# Designing a nanobody against a DUF2325 protein

The target is a DUF2325 domain-containing protein from a Polyangiaceae bacterium. Its site combines strands, flanking helices and loops, with exposed arginines beside aromatic and aliphatic side chains.

Target sequence: MSKIVQRNNGSFLEAGMRIAVIGGHDRSEVALGAVARESGHELEFHPGHVGGRGANEIRRIVARADLVVVVTDVNSHGAVNVARGEARKHHHRVVYTKRFGTHQLERLLMAG

Starting nanobody: EVQLVESGGGLVQAGGSLRLSCVASGITDENPSMAWYRQPPGNERDWVATILGEELDYADSVKGRFTVSRDNAKNTLYLQMNSLEPEDTATYYCWDHQDLIWGQGTLVTVSS

Structure prediction before any mutation:
């Protein structure tokens, strides 16, 4: 069920957005996903490995995202560059942070 | 606690220039990635520019006219806006990507 989008509220994120998280510890995926779902959003996580199919996986996740979070401290340099480049092609909002946990995700979702 | 305060907004004629400042206090990480966004009246916040280390990215609509710089000694992010157009009218916000804290905004009005 789609959500009614409210304008002029100051909210940064609209309801039902897809959030891509590129990098970070893969053990965080479940917790981050749960927080996003509780707020009516979807989250896709990629650990930031570019070898093999990794770069193309990042590009696909970023291409379908509405917001991209790139975790710079737990990531490869290649993954950061791939995510940045793909986000620019789609004019996506990008956040670069050294670490990204559930507390920061909660702030992102409430920073509206 | 982290706080961001934007200043430098005002009324300016088309073709004019303004320099916005964002003073940060309580920053927990050194040299976090930061961004400028703007919210035109009655619209959503739009991305303007991002600084990540020495890398600068700009929205196509402002590229060549706006310049981001940072003074680390003063914990201040700047947005130099040249060749302003009425479409640049908006409240401008800075955003700290690490703690995901927004400033209160500074209004820029560009008259024709």
């Amino acid at each position: 069920m789609s959500k009614i989008v409210q304008r002029n509220n100051g909210s940064f994120l609209e309801a039902g957005m897809r959030i891509a998280v590129i990098g970070g510890h893969d053990r965080s995926e479940v917790a981050l996903g749960a927080v996003a779902r509780e707020s009516g959003h979807e989250l896709e996580f990629h650990p930031g490995h570019v070898g093999g199919r990794g770069a193309n996986e990042i590009r696909r996740i970023v291409a379908r995202a509405d917001l991209v979070v790139v975790v710079t401290d737990v990531n490869s340099h290649g993954a950061v560059n791939v995510a940045r480049g793909e986000a620019r092609k789609h004019h996506h909002r990008v956040v670069y942070t050294k670490r990204f946990g559930t507390h920061q995700l909660e702030r992102l979702l409430m920073a509206g | 606690e982290v706080q961001l305060v934007e200043s430098g907004g005002g009324l300016v004629q088309a073709g004019g220039s303004l320099r916005l400042s964002c003073v940060a206090s309580g920053i927990t990480d050194e040299n976090p990635s930061m961004a400028w966004y703007r919210q035109p009246p009655g619209n959503e916040r739009d991305w303007v520019a991002t600084i990540l280390g020495e890398e600068l990215d700009y929205a196509d609509s402002v590229k060549g006219r706006f310049t981001v710089s940072r003074d680390n000694a003063k914990n201040t992010l700047y947005l130099q806006m040249n060749s302003l157009e009425p479409e640049d009218t908006a409240t401008y916000y800075c955003w700290d990507h690490q703690d995901l804290i927004w400033g209160q905004g500074t209004l820029v009005t560009v008259s024709s």

The structures and binding outcomes here are all computed, not measured. Residues are numbered sequentially along each chain, not by an antibody scheme. Each design changes the best nanobody so far, called the current lead, and is compared with it.

## The three CDR loops

What happens with Asp29Met, Leu52Ile and Asp99Ser?

Result: Predicted binding is far weaker. In the lead, Asp29 forms a salt bridge with target Arg99, which methionine cannot do, Leu52 rests on target Tyr96, and Asp99's backbone bonds to target Arg107. The variant has no reliable pose, and no single change can be blamed.

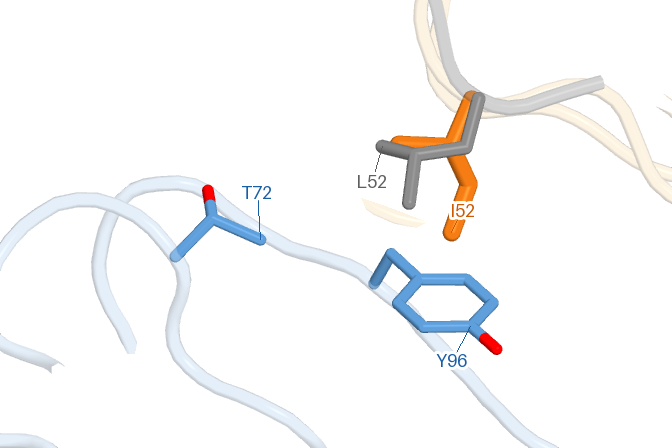
Leu52Ile overlaid on the earlier pose, with the old side chain gray, the new one orange, and target Thr72 and Tyr96 blue. In every panel, a dashed line is a polar contact in that particular model; the discussion ignores those that don't recur across predictions.

How do Glu30Ala, Asp57Leu and Gln98Glu fare?

Result: The design ranks far lower, with an uncertain pose. Leucine cannot keep Asp57's salt bridges to target Arg84 and Arg88. Glutamate lacks the donor group of Gln98, which hydrogen-bonds around target Thr97. Glu30 reaches target Lys98 through its backbone, so its side chain may matter less.

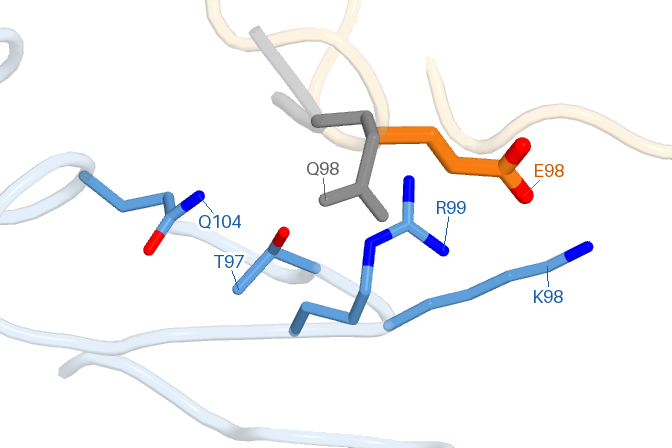
Gln98Glu beside target Thr97, Lys98, Arg99 and Gln104.

What about Leu52Ile with Leu100Trp?

Result: Binding is much less likely, by the model, and no clear pose emerges. Leu100 in CDR3 nestles against target Gln104, Arg107 and Leu108, where tryptophan may be too bulky.

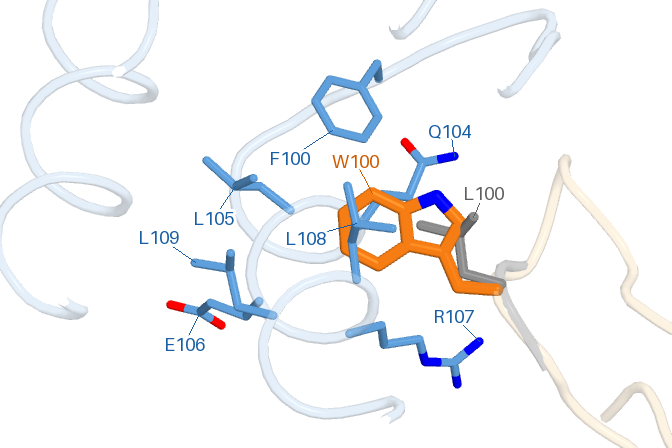
Leu100Trp overlaid on the earlier pose near target Gln104, Arg107 and Leu108.

What do Leu52Tyr and Ile101Trp do?

Result: They are predicted to weaken binding greatly. Aromatic rings replace the compact side chains lying on target Tyr96 and Arg107, respectively. Crowding is plausible, but the pose is too uncertain to show it.

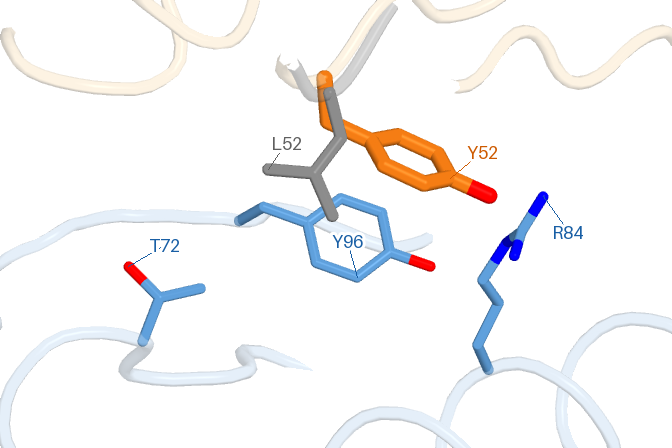
Leu52Tyr overlaid on the earlier pose near target Thr72, Arg84 and Tyr96.

How does Leu52Ile fare with Glu30Asp?

Result: This design ranks higher and becomes the current lead. Ile52 still meets target Tyr96, while Asp30 in CDR1 loses the backbone bond to target Lys98. Target Arg88 gains packing from Trp47, a backbone bond from Tyr58 and a salt bridge from Asp60. These may outweigh loosened contacts with target Val95, Tyr96 and Arg99, though neither change earns the credit alone.

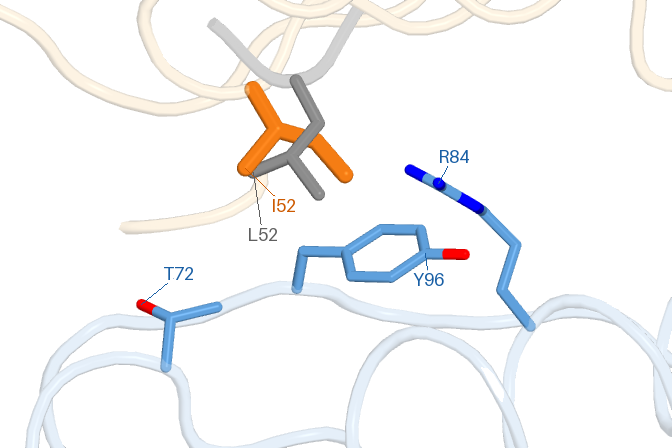
Leu52Ile beside target Thr72, Arg84 and Tyr96.

What does Asp99Asn do in CDR3?

Result: Predicted binding is stronger, and the change is carried forward. The backbone bond to target Arg107 persists, while Gln98 loses its bond to target Thr97. Removing a negative charge may help, but the contacts do not explain the gain.

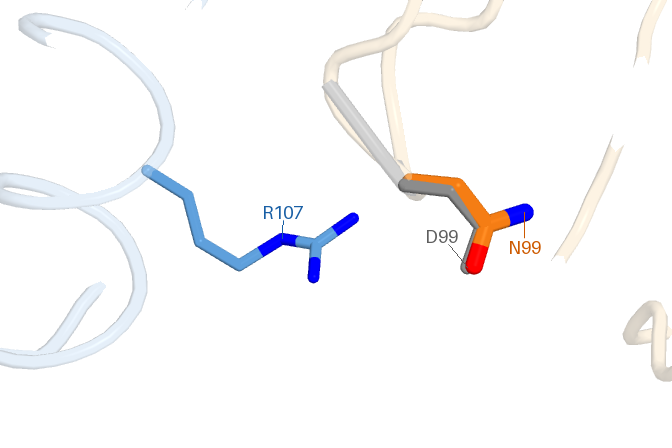
Asp99Asn beside target Arg107.

## CDR2 and the neighboring surface

What follows from Asp29Pro, Ser33His and Ile52Val?

Result: The design ranks much worse and has no dependable pose. Proline removes Asp29's charge pairing with target Arg99 and stiffens CDR1. Beside target Tyr96, histidine enlarges a side chain that only grazes the ring, while valine shortens one that rests on it. Any of these could contribute.

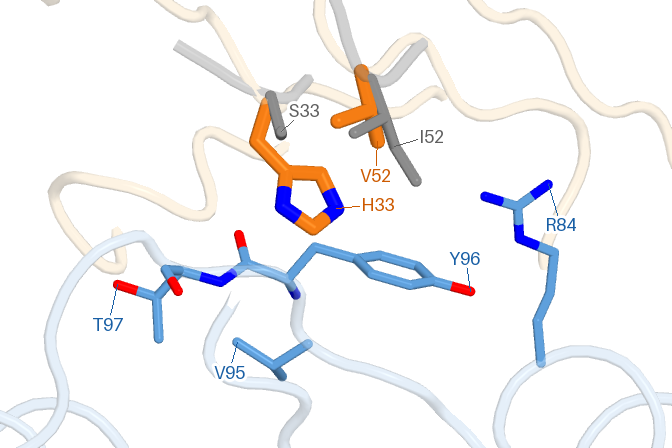
Ile52Val and Ser33His overlaid on the earlier pose near target Arg84, Val95, Tyr96 and Thr97.

How does Ala59Leu in CDR2 compare?

Result: It ranks lower. Alanine brushes target Arg88, whereas leucine finds no steady partner. Asp57 gains packing on that arginine, but Trp102 loses its bond to the backbone of target Gly112, suggesting a small shift in the pose.

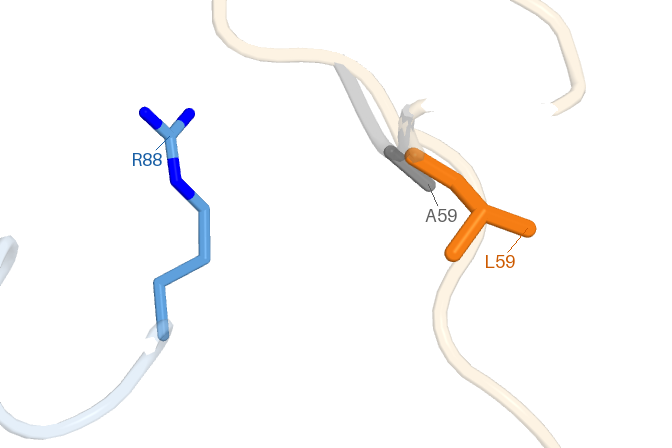
Ala59Leu near target Arg88.

What is the effect of Trp95Ile in CDR3?

Result: This change alone is predicted to weaken binding sharply, leaving the pose unresolved. Trp95 covers target Leu108 and Ala111. Isoleucine is also hydrophobic, but probably cannot span the patch as the broad indole ring does.

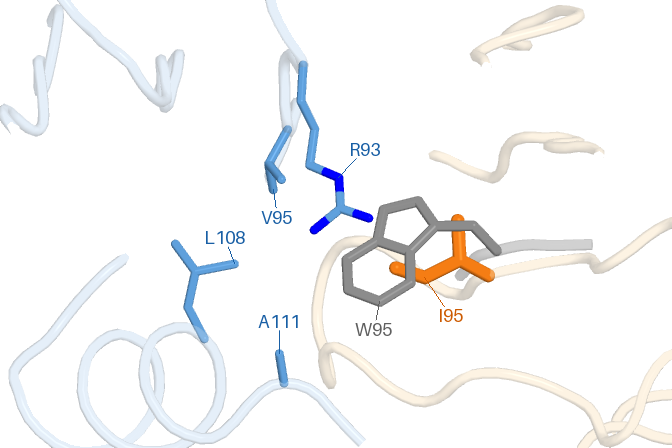
Trp95Ile beside target Arg93, Val95, Leu108 and Ala111.

What does Ile52Phe do?

Result: Predicted binding is far weaker. The ring keeps contact with target Tyr96 and also reaches target Thr72 and Val80, while Ser33, Glu55 and Asp57 gain packing. Yet Trp47, Tyr58 and Asp60 all let go of target Arg88. Extra bulk seems to gain local contact at the expense of the wider fit.

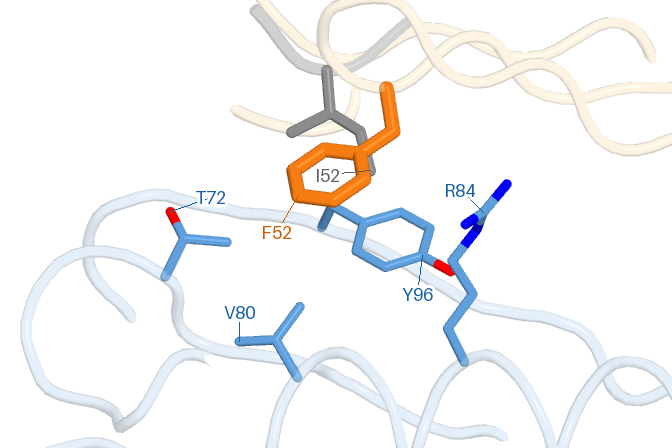
Ile52Phe among target Thr72, Val80, Arg84 and Tyr96.

How do Ile52Leu and Glu55Asn fare together?

Result: They rank far lower. Leucine stays on target Tyr96, but neutral Asn55 merely touches target Arg84, where glutamate forms a salt bridge. Asp57 picks up that arginine and Gln98 regains target Thr97, apparently without compensating.

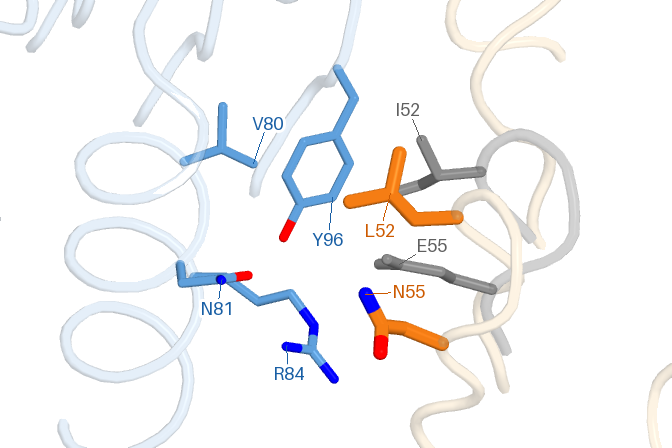
Ile52Leu and Glu55Asn beside target Val80, Asn81, Arg84 and Tyr96.

## Contacts along the target's helices and strands

What happens with Leu100Lys?

Result: The model finds binding much less likely and cannot place the nanobody with confidence. Leu100 lies against target Gln104 and Leu108. Lysine brings a positive charge to this partly greasy spot near target Arg107, probably a poor match.

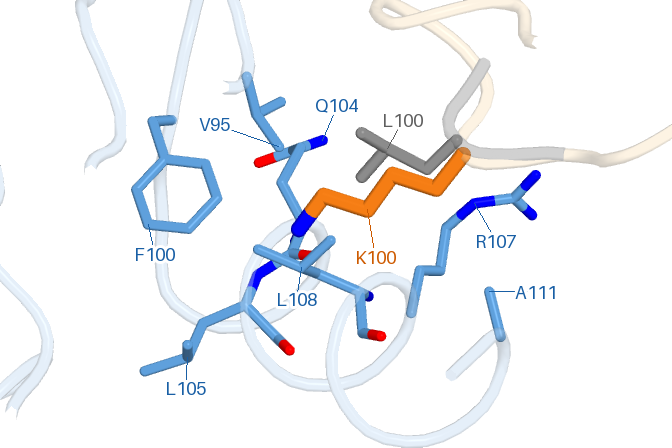
Leu100Lys overlaid on the earlier pose near target Gln104, Arg107 and Leu108.

What about Asn31Ser with Glu55Asn?

Result: Predicted binding is weaker. Position 31 has no steady contact before or after, while position 55 loses its salt bridge to target Arg84. Pro32, Gln98 and Trp102 gain contacts elsewhere. Both designs with Asn55 fall behind, which points to the lost charge, although neither isolates it.

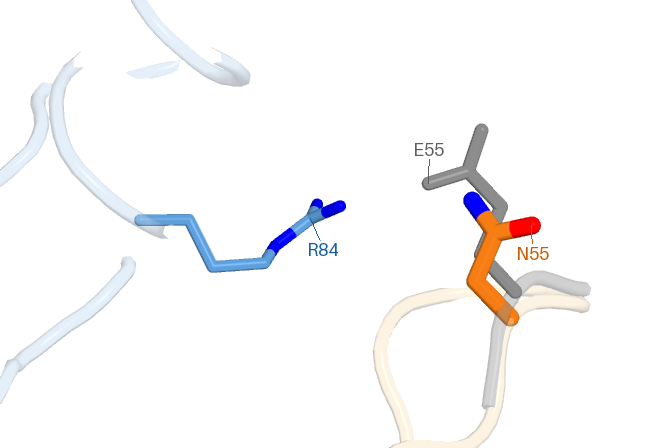
Glu55Asn near target Arg84.

How do Asp57Trp, Trp95Glu and His97Val compare?

Result: The design ranks far worse, without a trustworthy pose. It removes Asp57's salt bridge to target Arg88 and puts a charge where Trp95 covers target Leu108 and Ala111. Valine also replaces His97, which lies along target Val95 and Tyr96 and bonds to the latter's backbone. Their separate costs are unknown.

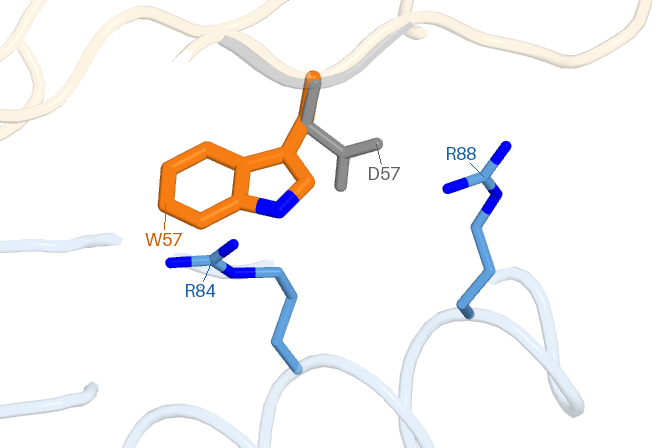
Asp57Trp overlaid on the earlier pose near target Arg84 and Arg88.

What comes of Asp57Gly, Tyr58Glu and Leu100Phe?

Result: Binding is predicted to weaken greatly, and the pose is unclear. Glycine gives up the salt bridge to target Arg88. Tyr58 bonds to that arginine through its backbone, so a new acid there need not compensate. Phenylalanine may also crowd target Gln104 and Leu108.

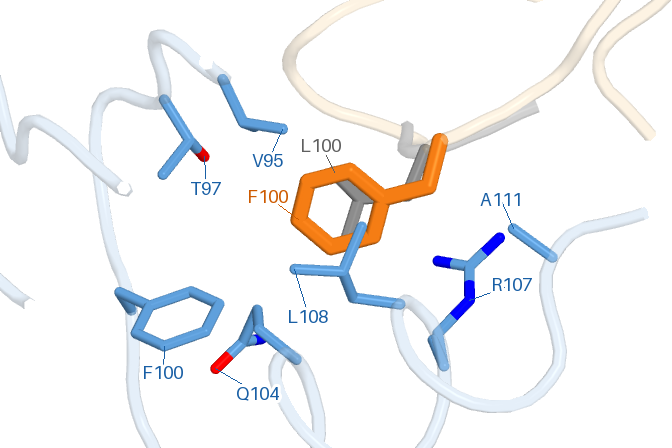
Leu100Phe overlaid on the earlier pose near target Gln104, Arg107 and Leu108.

What do Ser33Ala, Ile52Leu and Gly53Asn do?

Result: The design ranks higher and becomes the current lead. Ala33 grazes target Tyr96 as serine does, Leu52 keeps the packing on it, and position 53 still has no steady partner. Gln98 regains its bond to target Thr97, but lower-ranked designs do so too, so the contacts leave the gain unexplained.

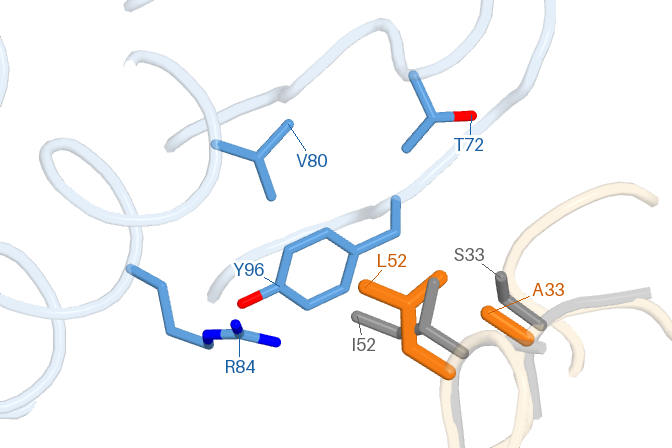
Ile52Leu and Ser33Ala beside target Thr72, Val80, Arg84 and Tyr96.

## The whole interface

This last lead is the best design overall, ranking far above the start with a confidently predicted interface. It carries Glu30Asp, Ser33Ala, Gly53Asn and Asp99Asn, with position 52 back to leucine.

Final nanobody: EVQLVESGGGLVQAGGSLRLSCVASGITDDNPAMAWYRQPPGNERDWVATILNEELDYADSVKGRFTVSRDNAKNTLYLQMNSLEPEDTATYYCWDHQNLIWGQGTLVTVSS

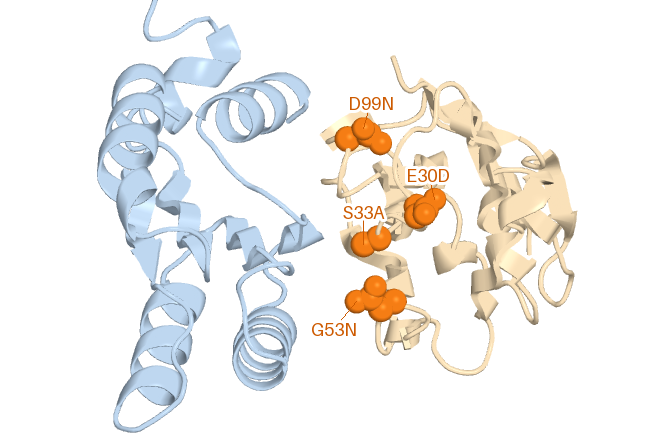
The final complex, with the target pale blue, the nanobody pale orange and the changed side chains as orange spheres.

The predictions favor acids facing the target's helical arginines: Glu55 for Arg84, and Asp57 and Asp60 for Arg88, supported by Trp47 and the backbone of Tyr58. Target Tyr96 suits leucine or isoleucine at nanobody position 52, alongside Thr50 and His97. His97 and Gln98 supply hydrogen bonds along target residues 96 to 98.

Around target Leu108, the model prefers broad Trp95 and compact, hydrophobic Leu100, with Trp102 reaching target Ala111 and Gly112. Nanobody position 99 does better with asparagine than aspartate.

The clearest things to avoid, each tested alone, are phenylalanine at 52, leucine at 59, isoleucine at 95 and lysine at 100. Combined changes also caution against removing the acids at 55 and 57 or placing aromatic rings at 100.